User: The target is bacterial large ribosomal subunit protein uL18.

Target sequence: MKNKKFQKIFGNSSRPRISVFRSNKGIYAQIINDLSGTTLVSSSSREKEFHKNKKNKTELAYEVGKLLGNRAKKLKIKKLVFDKGKYFYHGRIKSLAEGIRDVGLEF

Starting nanobody, numbered sequentially: EVQLVESGGGVVQPGGSLRLSCAASGFTFGWGNMYWYRQAAGIERELIARIDPDGSAHYVDSVKGRFTISRDNSENTMYLQMNSLRAEDTGLYYCAAEEARSRSFIGELYWGQGTLVTVSS

Predicted structure:
């Protein structure tokens, strides 16, 4: 199911959790309500709109973050908590976070 | 101890200008991205601009062409030059910032207390 433990970072309906995953094949993110155990929205670099993308991995992560944030705004989500998990907060993970913030989400 | 202190707010006529400052201190590695937000009465605060350590900037559409964000890394200070001010720009303006090199941080912003800008005739 999830790789993350409740006792580390916990999201609720008013401030859901951003969960991130990075692999050689792409970068993925979802917004989770931990009270209900549900994913509210998600985005990834593997979506069709990015298939012919010529951006480098960091620029692509920024766009994935903007997509996630725009999807969250359609659900009227404003505040989040960012769960970087075991990743370092730099590079693609940081660019993803910047994309989410740049469309207006707070965390 | 982390501190962000805004200044430069005041009362100005429509079409006028103001320059806001945010003095930041308290991080060993310095500050990463810095932000201006504003909050009008009865509304959740909103992002208006971001500036990276290298000086690259992002603006929301409502302020593009009227506001300019800048920073002086040697002074740990960020600025917002506000031109062509309108009544809807009235609000409490907050400085926010992230740590420059915290790999163990979860990415939360640090916030100042705000400086009031009133645009009225």
């Amino acid at each position: 199911m999830k790789n993350k433990k409740f006792q580390k970072i916990f999201g609720n309906s008013s401030r859901p959790r951003i969960s991130v995953f990075r692999s050689n094949k792409g970068i993925y993110a979802q917004i989770i309500n931990d009270l209900s155990g549900t994913t509210l929205v998600s985005s990834s670099s593997r979506e069709k709109e990015f298939h012919k993308n010529k951006k480098n991995k960091t620029e692509l992560a920024y766009e994935v973050g903007k997509l996630l944030g725009n999807r969250a705004k359609k659900l009227k989500i404003k505040k989040l908590v960012f769960d970087k998990g075991k990743y370092f907060y730099h590079g693609r993970i940081k660019s993803l976070a910047e994309g989410i913030r740049d469309v207006g989400l707070e965390f | 101890e982390v501190q962000l202190v805004e200044s430069g707010g005041g009362v100005v006529q429509p079409g006028g200008s103001l320059r806001l400052s945010c003095a930041a201190s308290g991080f060993t590695f310095g500050w990463g991205n810095m932000y201006w937000y504003r909050q009008a009465a009865g509304i959740e605060r909103e992002l208006i601009a971001r500036i990276d350590p290298d000086g690259s900037a992002h603006y929301v559409d409502s302020v593009k062409g009227r506001f300019t964000i800048s920073r002086d890394n040697s002074e740990n200070t960020m600025y917002l030059q506000m031109n062509s001010l309108r009544a809807e720009d009235t609000g409490l303006y907050y400085c926010a910032a992230e740590e420059a090199r915290s790999r163990s941080f979860i990415g939360e912003l640090y916030w100042g207390q705000g400086t009031l800008v009133t645009v009225s005739s």

All structures and binding changes here come from computational prediction, not lab measurement. Is the nanobody's H58A+R103L variant a stronger binder than the start?

Reply: No, it is predicted to be far weaker. In CDR2, H58 rests against target D102 and hydrogen-bonds to its backbone, while R103 in CDR3 only grazes target K84. The variant has no reliable pose. Losing the histidine ring is a plausible cause, though the mutations aren't separated. The start remains the working design.

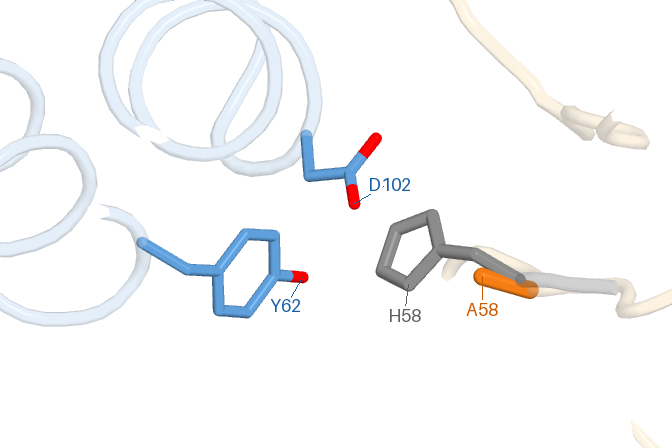
H58A overlaid on the earlier pose near target Y62 and D102, with the old side chain gray, the new orange and target residues blue. Dashes in these pictures mark polar contacts in a single prediction; the discussion ignores those that don't recur across predictions.

User: Consider H58K+L109Y. Does it raise, lower or preserve binding?

Reply: It sharply lowers predicted binding. H58 and CDR3's L109 normally lie against target D102 and R101, neighbors on a helix. Flexible lysine and bulky tyrosine may fit there poorly, but their placement is too uncertain to tell.

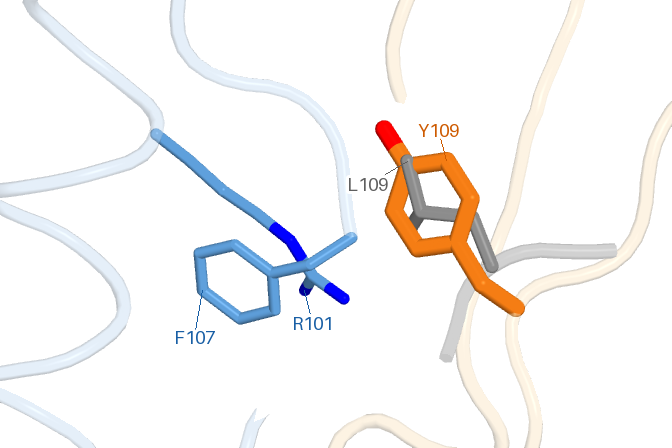
L109Y overlaid on the earlier pose, beside target R101 and F107.

User: What's your best estimate of whether G107D+L109D strengthens, weakens or preserves binding?

Reply: It weakens it greatly, by this estimate, and no dependable complex emerges. Both original residues meet target R101, G107 through a backbone hydrogen bond and L109 through packing. Aspartates might seem good partners for arginine, but burying their charges could cost more than it returns.

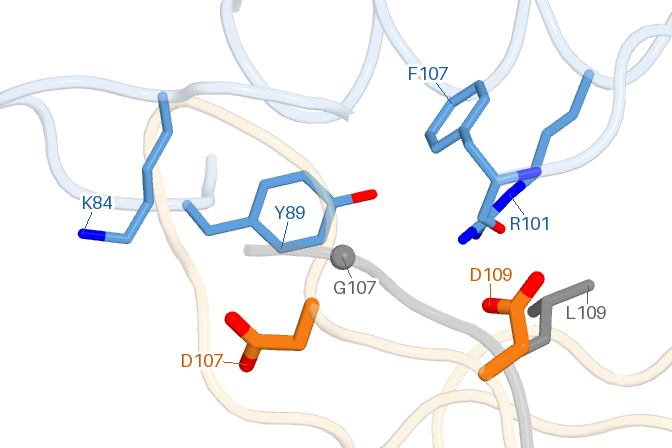
G107D+L109D on the earlier pose, with target K84, Y89, R101 and F107.

User: Is Y35D+R50M bad news for binding?

Reply: Yes, predicted binding suffers badly. Y35 in CDR1 lies against target R101, and R50 in CDR2 forms a salt bridge with target D102. The variant can't be placed reliably, perhaps because it removes both an aromatic face and a complementary charge.

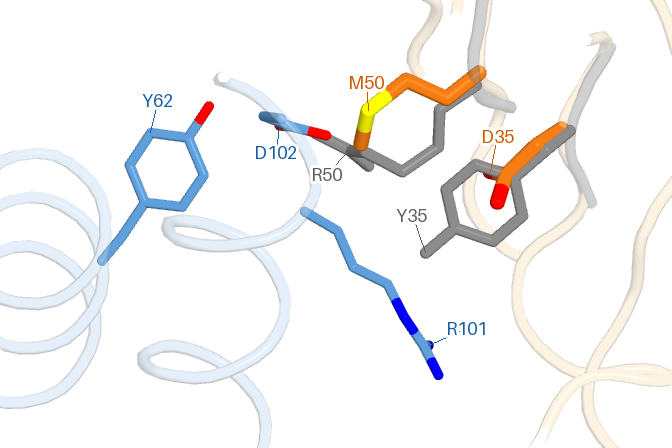
Y35D+R50M on the earlier pose, with target Y62, R101 and D102.

User: Is binding lost with N33E+I106R?

Reply: Yes, modelled binding declines steeply, leaving no clear pose. N33 in CDR1 hydrogen-bonds to target E98, which a glutamate could repel. I106 in CDR3 brushes target I9, V81 and F82, a hydrophobic patch that probably suits arginine poorly.

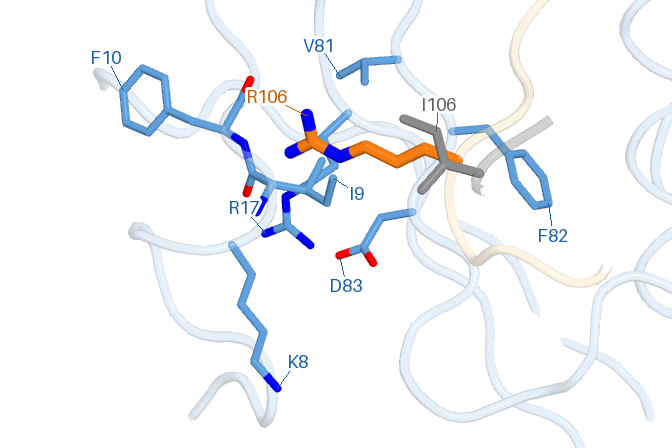
I106R on the earlier pose, near target I9, V81 and F82.

User: Is S104N+I106G a stronger binder than the working design?

Reply: No, it is expected to be much weaker. S104 only skims target K84, and I106's contacts are also light. With no trustworthy pose for the variant, these contacts don't explain so large a drop, though glycine may loosen CDR3.

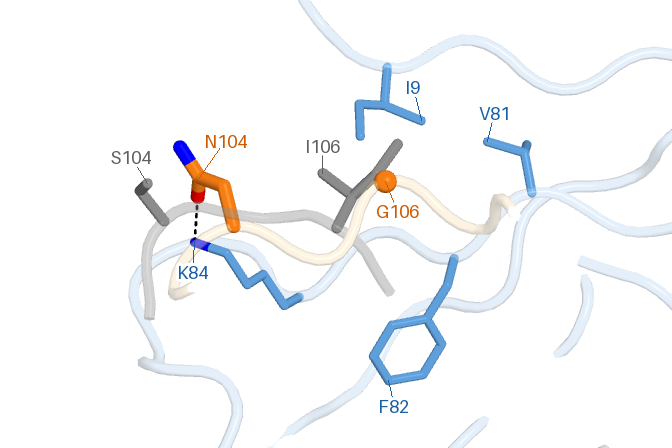
S104N+I106G with target I9, V81, F82 and K84.

User: Consider W31I+F105S. Which way does binding go?

Reply: Predicted binding rises, and this becomes the working design. Position 31 in CDR1 has no consistent target contact before or after. In CDR3, F105 grazes target K84 and Y89, and serine grazes target I9 and K84. The contacts offer no clear reason for the gain.

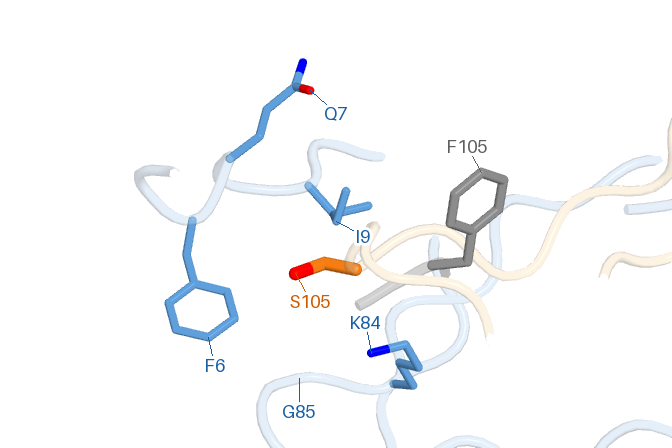
F105S near target I9, K84 and G85, with the old binder overlaid on the new pose.

User: Could you estimate what Y35D+I106V does to binding?

Reply: It weakens it severely, by this estimate, with no convincing pose. In the working design, Y35 both packs and hydrogen-bonds with target R101, and I106 nestles against target I9 and V81. Shortening the two side chains may undo those contacts.

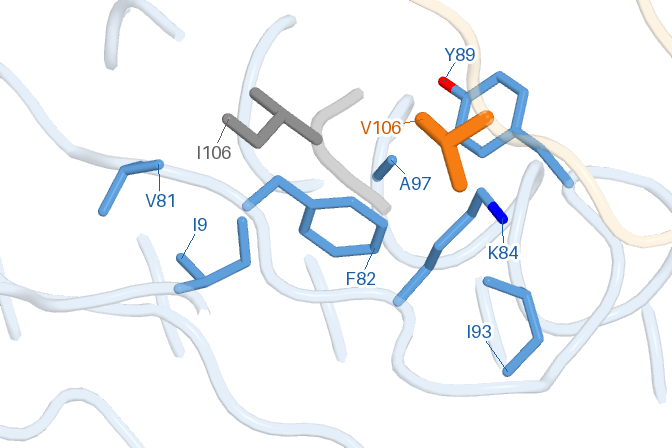
I106V on the earlier pose, near target I9, V81 and F82.

User: Does D52R+S104D spell trouble for binding?

Reply: No, predicted binding rises substantially, and both mutations are kept. D52 in CDR2 puts a negative charge near target E98, whereas arginine lies against that glutamate and forms a salt bridge. Binder R50 also gains a bridge to it, and binder R103 settles against target F88. Position 104 loses its faint contact with target K84. Turning repulsion into attraction is the likely explanation, although D52R isn't tested alone.

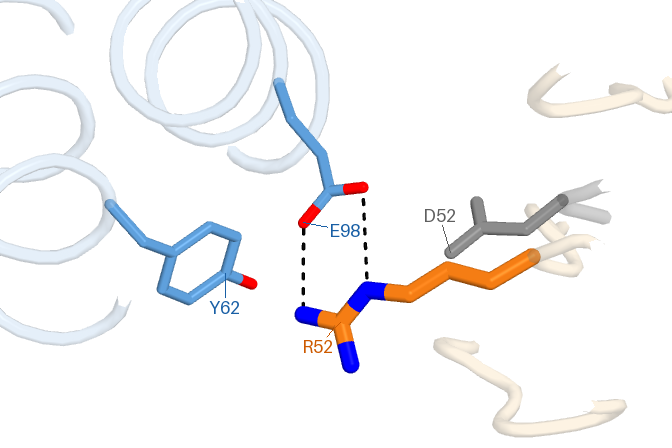
D52R with target Y62 and E98.

User: Is binding lost with R52W+H58K?

Reply: Yes, computed binding falls a long way. Tryptophan hydrogen-bonds to target E98 but cannot replace the salt bridge. Lysine trades H58's contacts with target D102 for a hydrogen bond to target Y62. Both seem poor exchanges along this acidic stretch of helix.

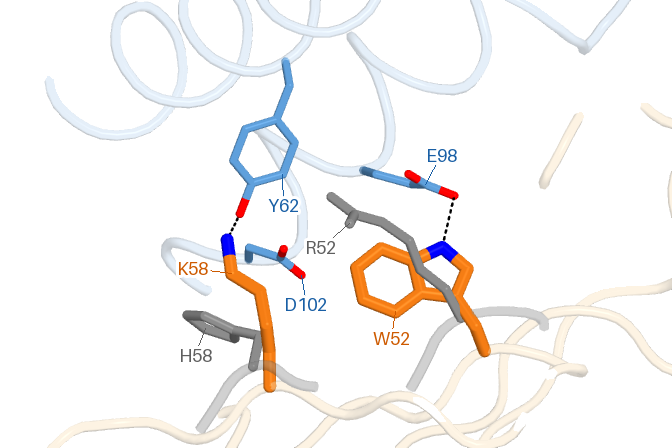
R52W+H58K with target Y62, E98 and D102.

User: Does Y35Q+I106E bind more strongly than the working design?

Reply: No, far more weakly in the prediction. Glutamine loses Y35's packing against target R101, and binder R50 loses its bridge to target E98. Position 106 goes from brushing target F82 and K84 to a salt bridge with K84, which apparently cannot compensate.

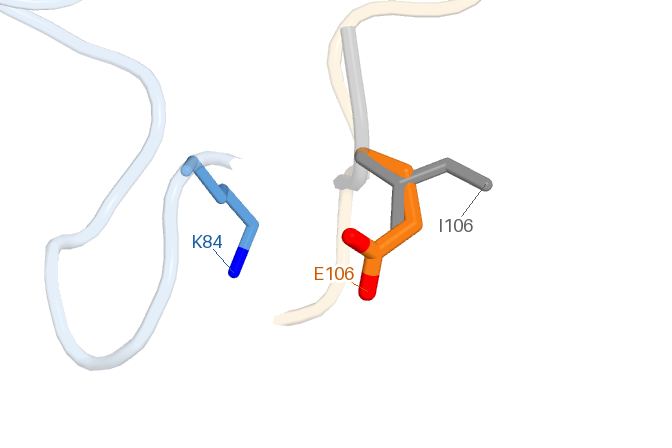
I106E with target K84.

User: Take R50E+R103Y. Does it raise, lower or preserve binding?

Reply: It lowers predicted binding drastically, and the pose becomes uncertain. R50 bridges target E98 and D102, so reversing its charge probably creates repulsion from both. Replacing R103, which leans on target F88, may contribute.

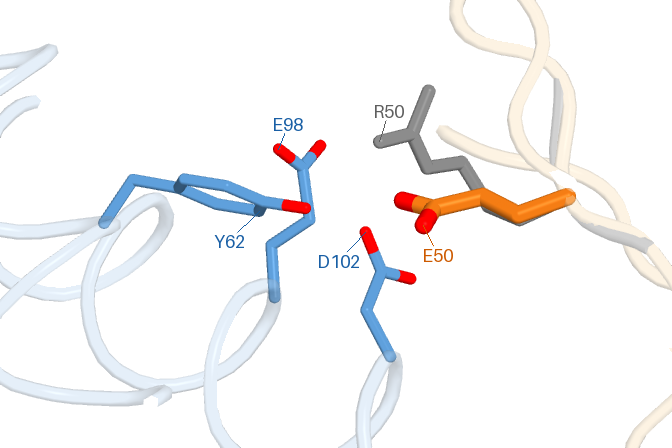
R50E on the earlier pose, with target Y62, E98 and D102.

User: What's your best estimate for S105Q+G107L?

Reply: It strengthens binding, by this estimate, and both mutations join the working design. Where serine only skims target K84 and Y89, Q105 fits against target F10, D83 and G85, hydrogen-bonds to D83 and pairs backbones with K84. Position 107 exchanges its backbone bond to target R101 for one to target F82, and the leucine contacts target F82, K84 and Y89.

Binder I106 now packs against target F10 and V81, and binder E98 against target Y89, although R103 leaves target F88. Together, the mutations seem to seat CDR3 more snugly along the target's loop.

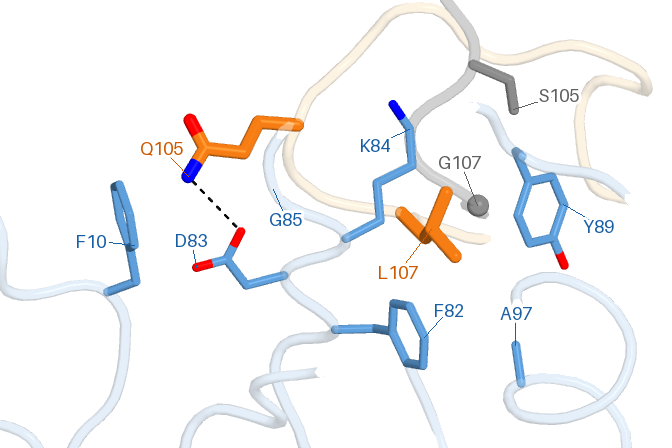
S105Q+G107L with target F10, F82, D83, K84, G85 and Y89.

User: Is Y35D+E98R bad news for binding?

Reply: Yes, predicted binding suffers heavily, with no settled pose. The binder's own E98, in CDR3, packs and hydrogen-bonds with target Y89 and forms a salt bridge with target R101. Arginine could repel R101 just as Y35D removes the ring beside it.

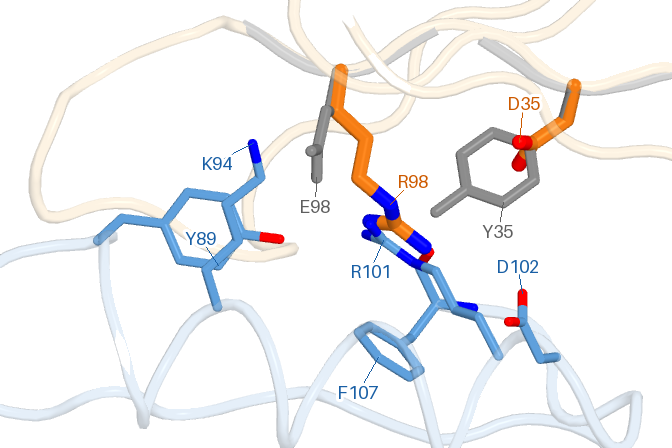
Y35D+E98R on the earlier pose, near target Y89, K94 and R101.

User: Is binding lost with Q105K+L109N?

Reply: No, it is predicted to be roughly preserved, and the working design stays as it is. Lysine keeps the backbone bond to target K84 and the contact with G85, but gives up target F10 and D83. Asparagine replaces leucine's packing against target R101 with a hydrogen bond and pairs backbones with target F107. Binder Y35 also gains a hydrogen bond to target R101, so gains may offset losses.

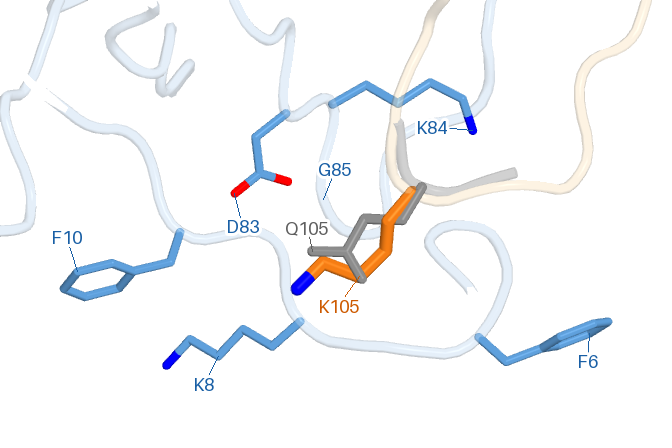
Q105K near target F10, D83, K84 and G85.

User: Is R52Y+Q105L a stronger binder than the working design?

Reply: No, it is modelled as far weaker. Tyrosine touches and hydrogen-bonds to target E98 but lacks arginine's charge. Leucine pairs backbones with target K84 and G85 while losing the hydrogen bond to target D83, and binder H58 loses its bond to target D102. As with R52W, the missing salt bridge is a reasonable suspect.

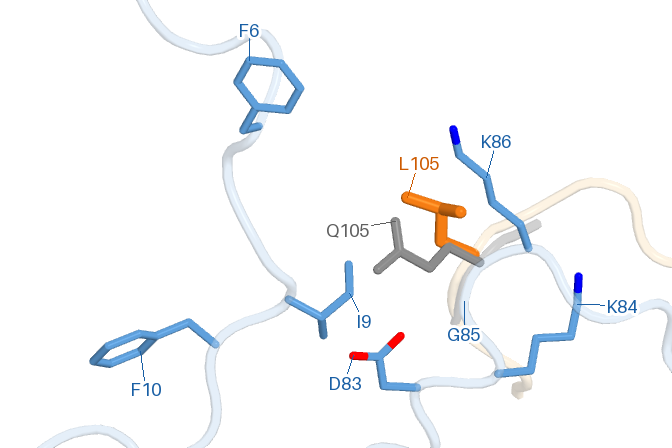
Q105L near target I9, D83, K84 and G85.

User: Consider E98W+Q105K. Does it raise, lower or preserve binding?

Reply: It lowers predicted binding. Tryptophan still lies against target Y89 but loses the hydrogen bond to it and the salt bridge to target R101. Lysine again keeps the backbone bond to target K84 and gives up D83. Since Q105K is tolerated alongside L109N, E98W looks more responsible, unless L109N masks a cost.

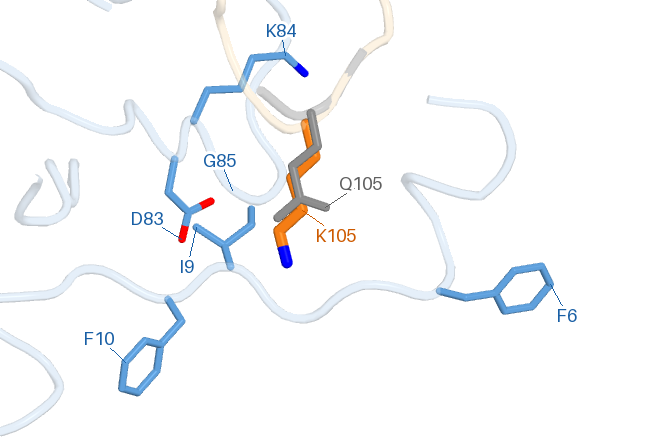
Q105K near target I9, D83, K84 and G85.

User: Would you estimate that H58Y+Q105H strengthens, weakens or preserves binding?

Reply: It roughly preserves it, by this estimate, and isn't carried forward. Tyrosine reproduces H58's packing and hydrogen bond at target D102, suggesting that either polar ring serves. H105 loses target F10 and D83 but pairs backbones with target K84 and G85.

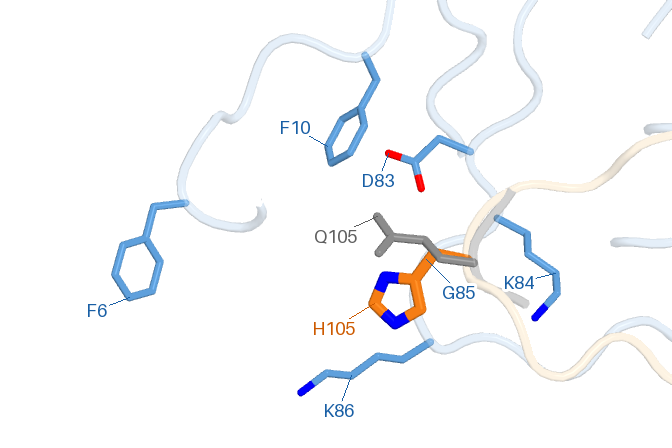
Q105H near target F10, D83, K84 and G85.

User: Does Y35P+R50S hurt binding?

Reply: Yes, predicted binding drops sharply, and no reliable complex remains. The mutations remove the ring against target R101 and the salt bridge to target D102. Proline may also distort the binder's strand.

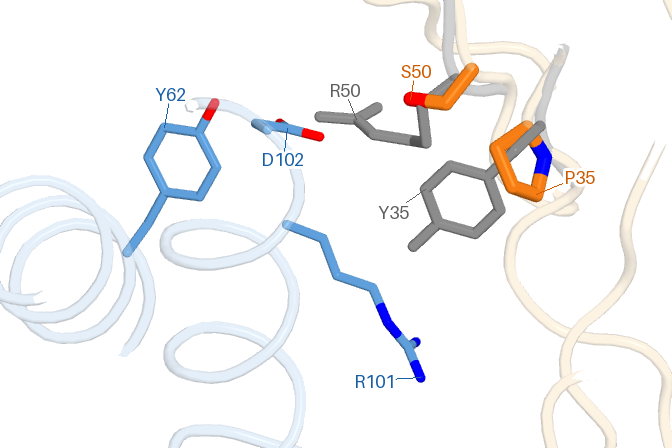
Y35P+R50S on the earlier pose, with target Y62, R101 and D102.

User: Which design ranks best overall?

Reply: The working design from the S105Q+G107L step: EVQLVESGGGVVQPGGSLRLSCAASGFTFGIGNMYWYRQAAGIERELIARIRPDGSAHYVDSVKGRFTISRDNSENTMYLQMNSLRAEDTGLYYCAAEEARSRDQILELYWGQGTLVTVSS

Relative to the start, it carries W31I+D52R+S104D+F105Q+G107L. It is predicted to bind far better, with a confidently modelled interface.

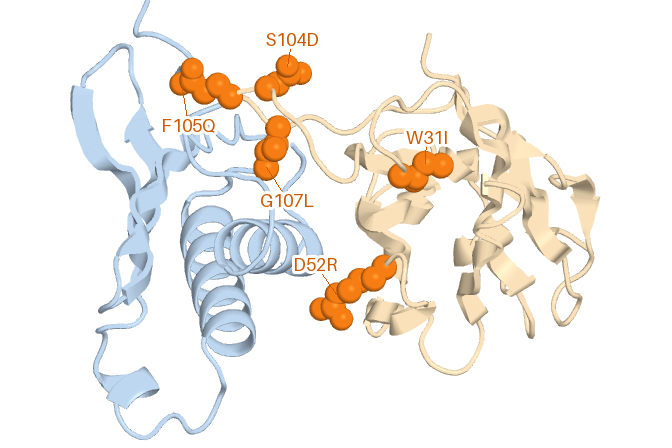
The whole final complex, with the target pale blue, the binder pale orange and side chains that differ from the start as orange spheres.

User: What does this target want from a binder?

Reply: The predictions favor complementary charges along the target's helix: binder R52 facing target E98, binder R50 facing target D102, and binder E98 facing target R101. Around these, they favor tyrosine at binder position 35 and a hydrogen-bonding ring, histidine or tyrosine, at 58. Position 109 can meet target R101 with leucine or asparagine.

Along the target's V81 to G85 loop, they favor backbone pairing with CDR3, supported by hydrophobic I106 and L107. Glutamine fits binder position 105, though lysine and histidine are tolerated in some combinations. In the framework, R45 and W111 meet target E106 and L47 meets target D102, but none is varied.

The predictions disfavor removing or reversing those complementary charges, replacing Y35, shrinking or charging I106, and putting alanine or lysine at 58. Every step changes two residues, so these preferences for single positions remain inferences.